Edits to an antibody Fv against a cupin domain-containing protein

The target was a cupin domain-containing protein from a Spirochaetaceae bacterium.

Target sequence: MKSNEIPSFFTVHDLHSETLENGVQRGIFNAPGFQFLEYRFAPGAIFPVHSHEANEQMGLVLEGSIEMTIGDESRELSPGDYYYIPRGVPHGVKTLDKPVRVLDLFSPPREDLKR

Starting Fv (VH and VL, each numbered sequentially): VH: QVQLQQPGAELVKPGASVKLSCKASGYNVAHYQMNWVKQRPGQGLEWIGNVFKADGRINYNEKFKNKATLTVDTSSSTAYMQLSSLTSDDSAFYYCVRMGRTPKAYWGQGTLVTVSA VL: EIVMTQAAPSVPVTPGESVSISCRSSKSLVTPKGTIYLNWFLQRPGQSPQLLIYRLSDRASGVPDRFSGSGSETAFTLRTSRVEAEDVGVYYCMQNFELPYTFGSGTKLELK

Predicted starting complex, target first:
Amino acid sequence: MKSNEIPSFFTVHDLHSETLENGVQRGIFNAPGFQFLEYRFAPGAIFPVHSHEANEQMGLVLEGSIEMTIGDESRELSPGDYYYIPRGVPHGVKTLDKPVRVLDLFSPPREDLKR
Amino acid sequence: QVQLQQPGAELVKPGASVKLSCKASGYNVAHYQMNWVKQRPGQGLEWIGNVFKADGRINYNEKFKNKATLTVDTSSSTAYMQLSSLTSDDSAFYYCVRMGRTPKAYWGQGTLVTVSA
Amino acid sequence: EIVMTQAAPSVPVTPGESVSISCRSSKSLVTPKGTIYLNWFLQRPGQSPQLLIYRLSDRASGVPDRFSGSGSETAFTLRTSRVEAEDVGVYYCMQNFELPYTFGSGTKLELK
């Protein structure tokens, strides 16, 4: 197994792009201390409530709007809005009638997404 | 089903301290904010503060910053509020409350603290 | 801190009446996105408070649709369209727009 160089300049989906079961597209960038994911959602997508025991997460809405629920808090987020999710805290995302792009940051990187 | 269980009453002497418990069941107490609320007879509700154990956030109402100390013990699934230097003004019901900006709020039954010589 | 004012300490009611309870805030509770973080609680005699309305006008889980909330930036109203005996108690408005969270002084619905 050989490690690859981490590029200084990139578009995440050009490095790695995959389509999930529900049609959501995910781009992945891995660095030693953090990980970026860029998600593209079709309208009406739902990410059910889930948690990340080992990772804290930060995100940014790039396009469209989402309803984000974190623990007992819930907000509609628009482009330019950020969110922060501590380790282990349940959270879920809904989209409605518009395409959505979201950038998520994880630290440390999620082990299941090192590829 | 989320439940918050509090003792019904505490009788304490002036100048002493008391540590009120709030046993949470049906969820992980570390993953949601726990709030505390005071209600004296003939008075309204006052928010004391809250704890979000997941990131260590503790917020106090300035009125209670030197009176109350809030903690959460994840291993026993119990939130605590210690009240210090008790006076008759501290005689009240004290509620633990899991609440936020969602359709549900969960209140304990409240502990009646009576400060009496 | 934000002061929440409920001018009427009590309202006598007859079952079946419609009733409104008012609350005012010393500061706008509107976020830049237009959301208003104003809540209503009911405390029935001998019970803990119960959430009725959150985010100005959204009913909490299990709350009958005869309860509705409305308002503007600093003036808020809870309305119940047909009072039932179980609606007797003290109604509190509460803001969770900014810390410290604050409650109104309460308005008691009493059978006349």

All structures and outcomes described here were computational predictions of the interface, and none was measured.

Candidate 1 combined VH F52L, G100S and R101K with VL Y37H. VH Phe52 had packed against the target's Pro86 and Val89, and VH Arg101 had made a backbone hydrogen bond with Asp72 while lying near the like-charged Arg75. VH Gly100 had grazed Asp72 and Glu73, and VL Tyr37 had grazed Ser74 and Arg75. This variant was predicted to bind far less tightly than the starting sequence, which remained the parent. It had no reliable pose, and the loss could not be assigned to any one edit.

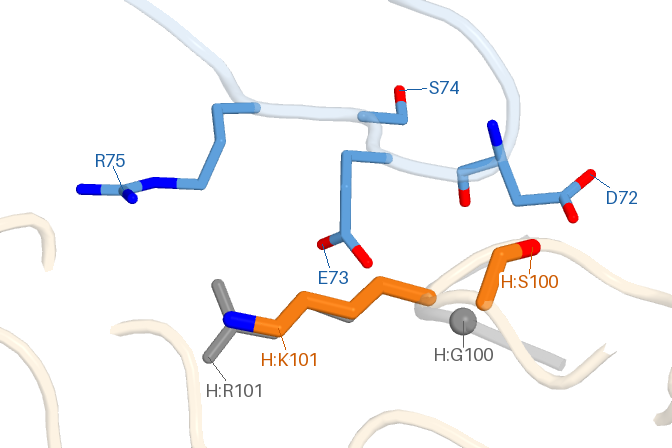
VH R101K and G100S near target Asp72, Glu73, Ser74 and Arg75, with old side chains in gray, new ones in orange and target residues in blue. Dashes in these pictures mark polar contacts in a single prediction; the discussion ignores those that don't recur across predictions.

Candidate 2 carried VH F52V alone, replacing the CDR-H2 ring that lay against the target's Pro86 and Val89. As a result, predicted affinity fell sharply, and the edit was dropped. The complex could not be modelled with confidence. Valine is hydrophobic but short and branched, so it probably could not cover the nonpolar patch that phenylalanine had reached.

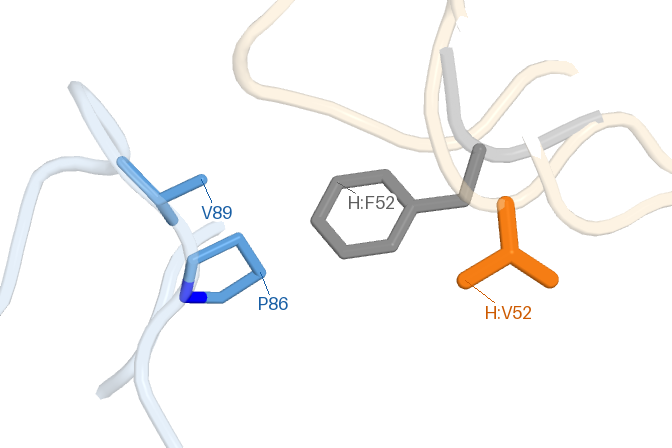
VH F52V beside target Pro86 and Val89.

Candidate 3 made the edit VH T102L in CDR-H3, where threonine had packed against the target's Asp72. Applied to the parent sequence, it was predicted to be about neutral for binding and was not kept. Leucine retained Asp72 and also reached Thr69. The site evidently had room for a larger side chain, but the added contact brought no clear benefit.

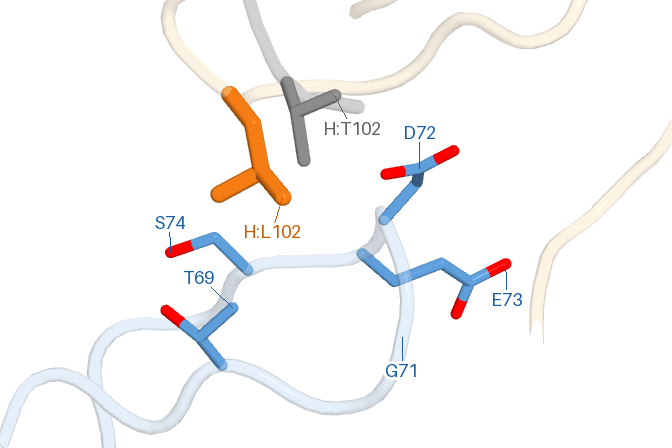
VH T102L with target Thr69 and Gly71 through Ser74.

Candidate 4 introduced VH Y32N in CDR-H1, where tyrosine had rested on the target's Gly71, Asp72 and Pro90. The mutant was classed as strongly affinity-reducing in the prediction and was set aside. No dependable binding geometry emerged. A flat ring can lie closely over glycine and proline, and the small, polar asparagine probably could not supply that surface.

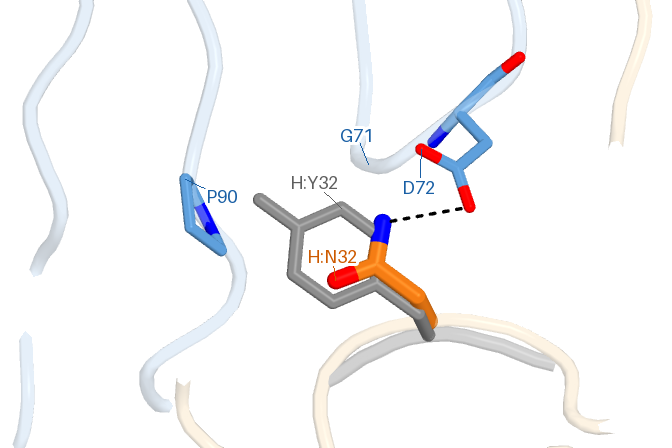
VH Y32N near target Gly71, Asp72 and Pro90.

Candidate 5 joined VH A54T, R98K and T102Q with VL R55A. VH Ala54 had touched the target's Pro86, VH Arg98 and Thr102 had both packed on Asp72, the arginine also forming a salt bridge, and VL Arg55 had brushed Ser74. The substitutions greatly reduced predicted affinity, so the parent sequence stood. The pose was uncertain. Lysine keeps arginine's charge but not its reach or hydrogen-bonding geometry, which may have mattered at Asp72, although the other edits could equally have been responsible.

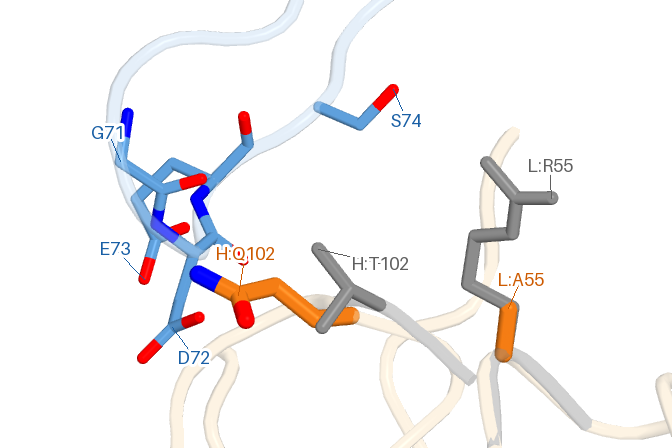
VH T102Q and VL R55A with target Gly71 through Ser74.

Candidate 6 comprised VH Y32I, F52L, R98G and T102Y. VH Tyr32 had covered the target's Gly71, Asp72 and Pro90, VH Phe52 had covered Pro86 and Val89, and VH Arg98 and Thr102 had both met Asp72. The variant was expected to bind much more weakly than the parent sequence and was discarded. It found no convincing placement on the target. Removing both rings along with the arginine's salt bridge was a plausible cause, so the result said little about tyrosine at VH 102.

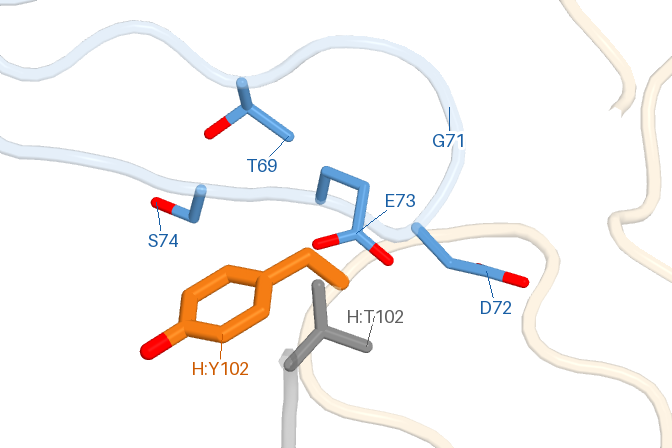
VH T102Y with target Thr69 and Gly71 through Ser74.

Candidate 7 carried VH T102M, again replacing the threonine that packed on the target's Asp72. With this edit, predicted affinity increased, and the candidate became the parent sequence. Methionine packed on Thr69 and Asp72, and VL Lys33 gained packing against the target's Ser78. Leucine at VH 102 had reached the same residues without a gain, so those contacts alone did not explain the difference. The flexible, unbranched methionine may have fitted the surface more comfortably.

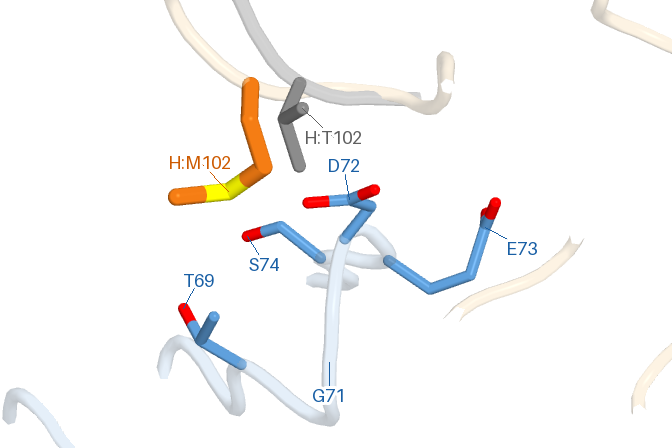
VH T102M with target Thr69 and Gly71 through Ser74.

Candidate 8 combined VH Q33N, D55F, M99A and R101N. In the current parent, VH Gln33 had grazed the target's Glu73, VH Met99 had grazed Asp72 and Glu73, and VH Asp55 had packed on Pro86. VH Arg101 had a backbone hydrogen bond with Asp72 and a salt bridge with Glu73. Applied together, the edits were predicted to favor binding, and all were carried forward. VH Asn33 hydrogen-bonded to Asp72 and Glu73, VH Phe55 spread over Ile70, Tyr84 and Pro86, and VH Ala99 only skimmed Asp72. VH Asn101 kept the backbone bond and replaced the salt bridge with a hydrogen bond to the Ser74 backbone. Elsewhere, VH Phe52 lost its packing on Pro86, VL Lys33 its packing on Ser78, and VL Tyr37 a hydrogen bond to the Ser74 backbone. A ring in place of a charge on the nonpolar patch, together with amides along the polar stretch, probably outweighed these losses, but no edit was isolated.

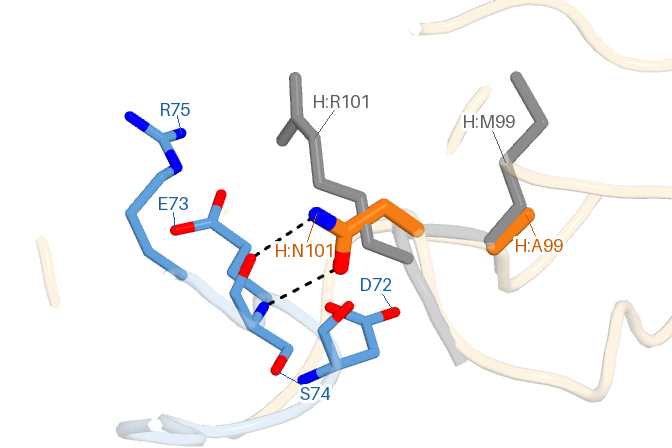
VH R101N and M99A beside target Asp72 through Arg75.

Candidate 9 brought together VH A54E, F55L, R57S and G100K. VH Ala54 had contacted the target's Pro86, VH Phe55 had covered Ile70, Tyr84 and Pro86, VH Arg57 had formed a salt bridge with Glu73, and VH Gly100 had lightly touched Asp72. The prediction classed this mutant as strongly affinity-reducing, and it was not retained. No trustworthy pose resulted. A charge beside proline, a smaller hydrophobe, a lost salt bridge or crowding at the former glycine could each have contributed.

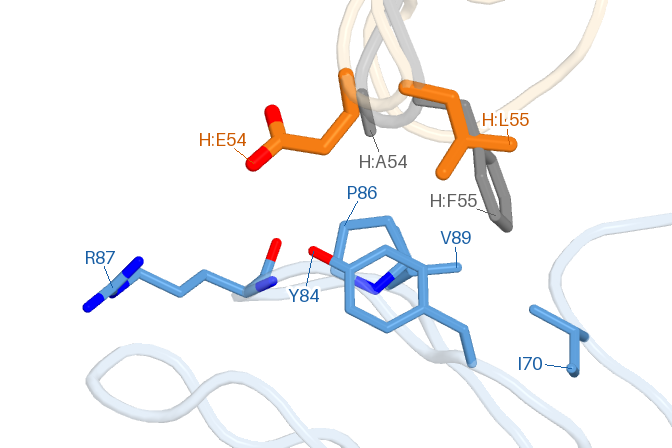
VH F55L and A54E near target Ile70, Tyr84, Pro86, Arg87 and Val89.

Candidate 10 paired VH P103D with VL L56V, D58N and N96D. None of the original residues had been in steady contact with the target. The substitutions enhanced predicted affinity, and the candidate became the parent sequence. The new residues made no steady contacts either, although VH Met102 now also packed on the target's Ser74. Replacing the neighboring proline might have let CDR-H3 settle differently, but the contacts did not establish which edit helped.

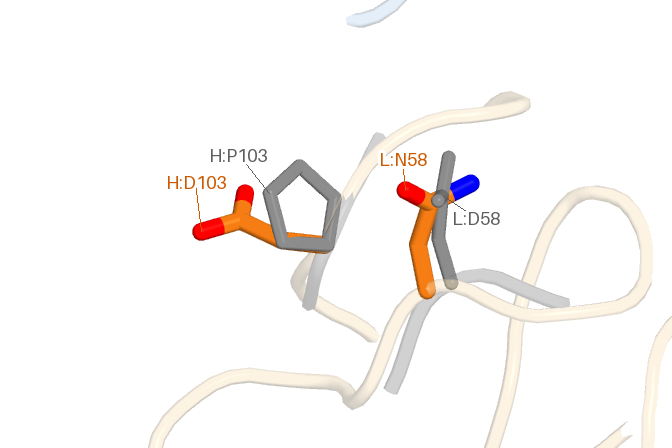
VH P103D and VL D58N, with no target residue close enough to be drawn.

Candidate 11 contained VH N33F, A54T, R57K and G100I. VH Asn33 had hydrogen-bonded to the target's Asp72 and Glu73, VH Ala54 had packed on Pro86, and VH Arg57 had paired with Glu73. In this parent, the VH Gly100 backbone also hydrogen-bonded to Asp72. The variant was predicted to bind far less tightly, and the parent sequence was kept. Its placement was unreliable. Bulky nonpolar groups at VH 33 and 100 may have disrupted the bonding around the acidic pair, though their effects were inseparable from the rest.

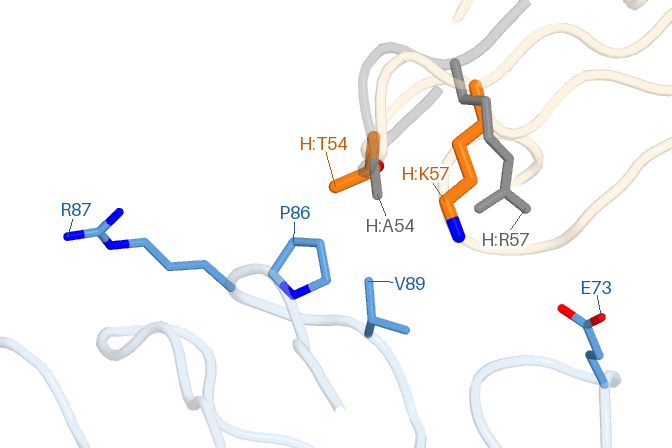
VH A54T and R57K near target Glu73, Pro86, Arg87 and Val89.

Candidate 12 carried VH Y32S, F55R, R57F and N101I. VH Tyr32 had lain on the target's Gly71 and Asp72, and VH Phe55 on Ile70, Tyr84 and Pro86. VH Arg57 had paired with Glu73, and VH Asn101 had hydrogen-bonded to the backbone at Asp72 and Ser74. Computed affinity dropped steeply as a result, and the edits were abandoned. No clear binding mode appeared. Putting a charge at the nonpolar patch and a ring opposite the glutamate probably mismatched both sites, and the loss of VH Tyr32 had already proved costly alone.

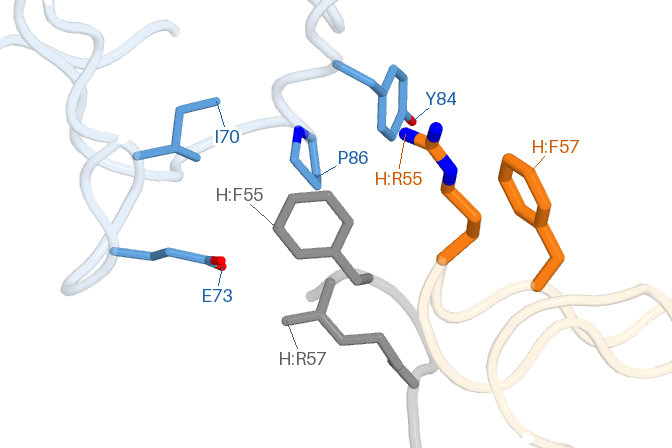
VH F55R and R57F with target Ile70, Glu73, Tyr84 and Pro86.

Candidate 13 made the single edit VH N101H, where asparagine had hydrogen-bonded to the target backbone at Asp72 and Ser74. Applied to the parent sequence, it disfavored binding in the prediction and was not adopted. Histidine preserved those bonds and added one to Arg75, and VL Tyr37 regained its bond to the Ser74 backbone. However, VH Gly100 lost its backbone bond to Asp72. The larger ring may have nudged CDR-H3 out of its preferred fit, at a cost the new bonds did not repay.

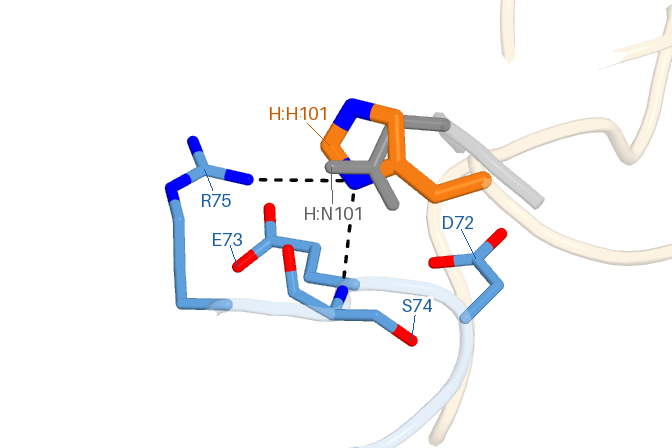
VH N101H beside target Asp72 through Arg75.

Candidate 14 introduced VH H31M in CDR-H1. Histidine had hydrogen-bonded to the backbone of the target's Gly88 and packed on Gly88, Val89 and Pro90. The mutant was classed as roughly neutral in predicted affinity, and the parent sequence was unchanged. Methionine kept only the packing on Gly88 and Val89, and VH Asn33 lost its bonds to Asp72 and Glu73. Meanwhile, VH Tyr32 recovered Pro90, and VH Arg98 recovered its packing and salt bridge with Asp72. These gains and losses appeared to cancel.

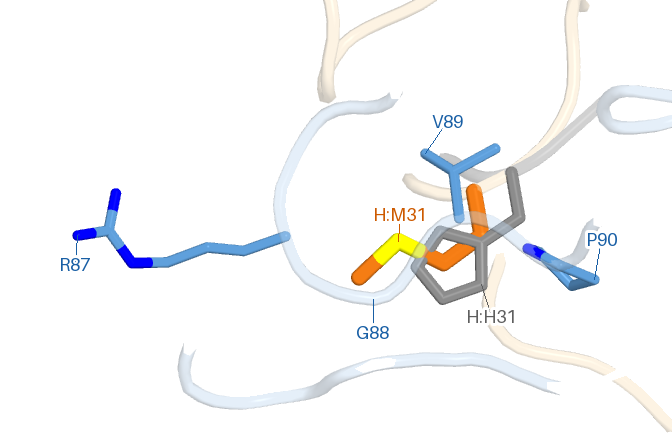
VH H31M against target Arg87 through Pro90.

Candidate 15 combined VH H31Q, F52R, R57H and G100R. VH His31 had engaged the target's Gly88 through Pro90, VH Phe52 had packed on Glu73 and Val89, VH Arg57 had paired with Glu73, and VH Gly100 had bonded to Asp72 through its backbone. The substitutions markedly reduced predicted affinity and were not kept. The complex could not be placed with confidence. Although the nearby target residues were acidic, the new arginines may have cost aromatic packing and crowded CDR-H3, while histidine was a poor replacement for a long cation. Individual effects remained unresolved.

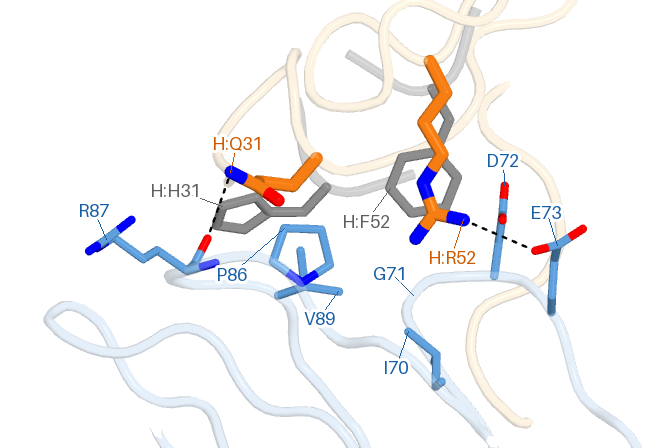
VH H31Q and F52R near target Ile70 through Glu73, Pro86, Arg87 and Val89.

Candidate 10 was the best design overall, with a confidently modelled interface and far stronger predicted binding than the start. It carried VH Q33N, D55F, M99A, R101N, T102M and P103D, plus VL L56V, D58N and N96D.

Final Fv: VH: QVQLQQPGAELVKPGASVKLSCKASGYNVAHYNMNWVKQRPGQGLEWIGNVFKAFGRINYNEKFKNKATLTVDTSSSTAYMQLSSLTSDDSAFYYCVRAGNMDKAYWGQGTLVTVSA VL: EIVMTQAAPSVPVTPGESVSISCRSSKSLVTPKGTIYLNWFLQRPGQSPQLLIYRVSNRASGVPDRFSGSGSETAFTLRTSRVEAEDVGVYYCMQDFELPYTFGSGTKLELK

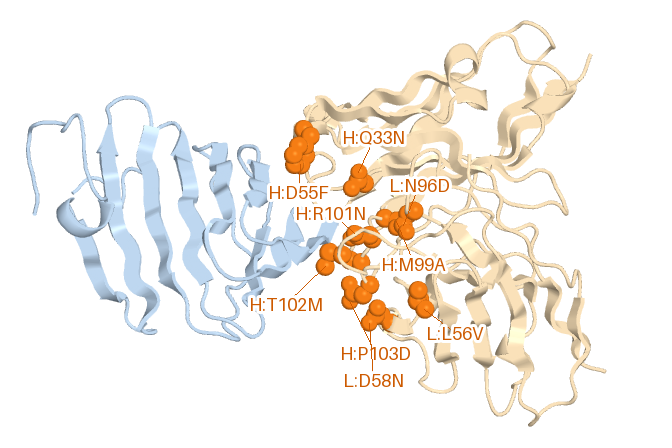
The final complex, with the target in pale blue, the binder in pale orange and side chains that differ from the start as orange spheres.

For this target, the predictions favored polar partners along Asp72 to Ser74, flanked by aromatic packing. VH Asn33, Arg57, Asn101 and the Gly100 backbone served the polar stretch, while VL Lys33 bonded to the Glu76 backbone and paired with Asp81. VH Tyr32 covered Gly71 and Asp72, VH Phe52 covered Glu73 and Val89, and VH Phe55, beside the small Ala54, covered Ile70, Tyr84 and Pro86. Methionine was preferred to threonine or leucine at VH 102, over Thr69, Asp72 and Ser74, whereas VH 31 accepted either histidine or methionine against Gly88 and Val89. The clearest things to avoid were small replacements for the rings at VH 32 and 52, and histidine at VH 101. Enlarging VH Ala54 or Gly100 and replacing VH Phe55 or Arg57 also looked unfavorable, but those edits were tried only in combinations.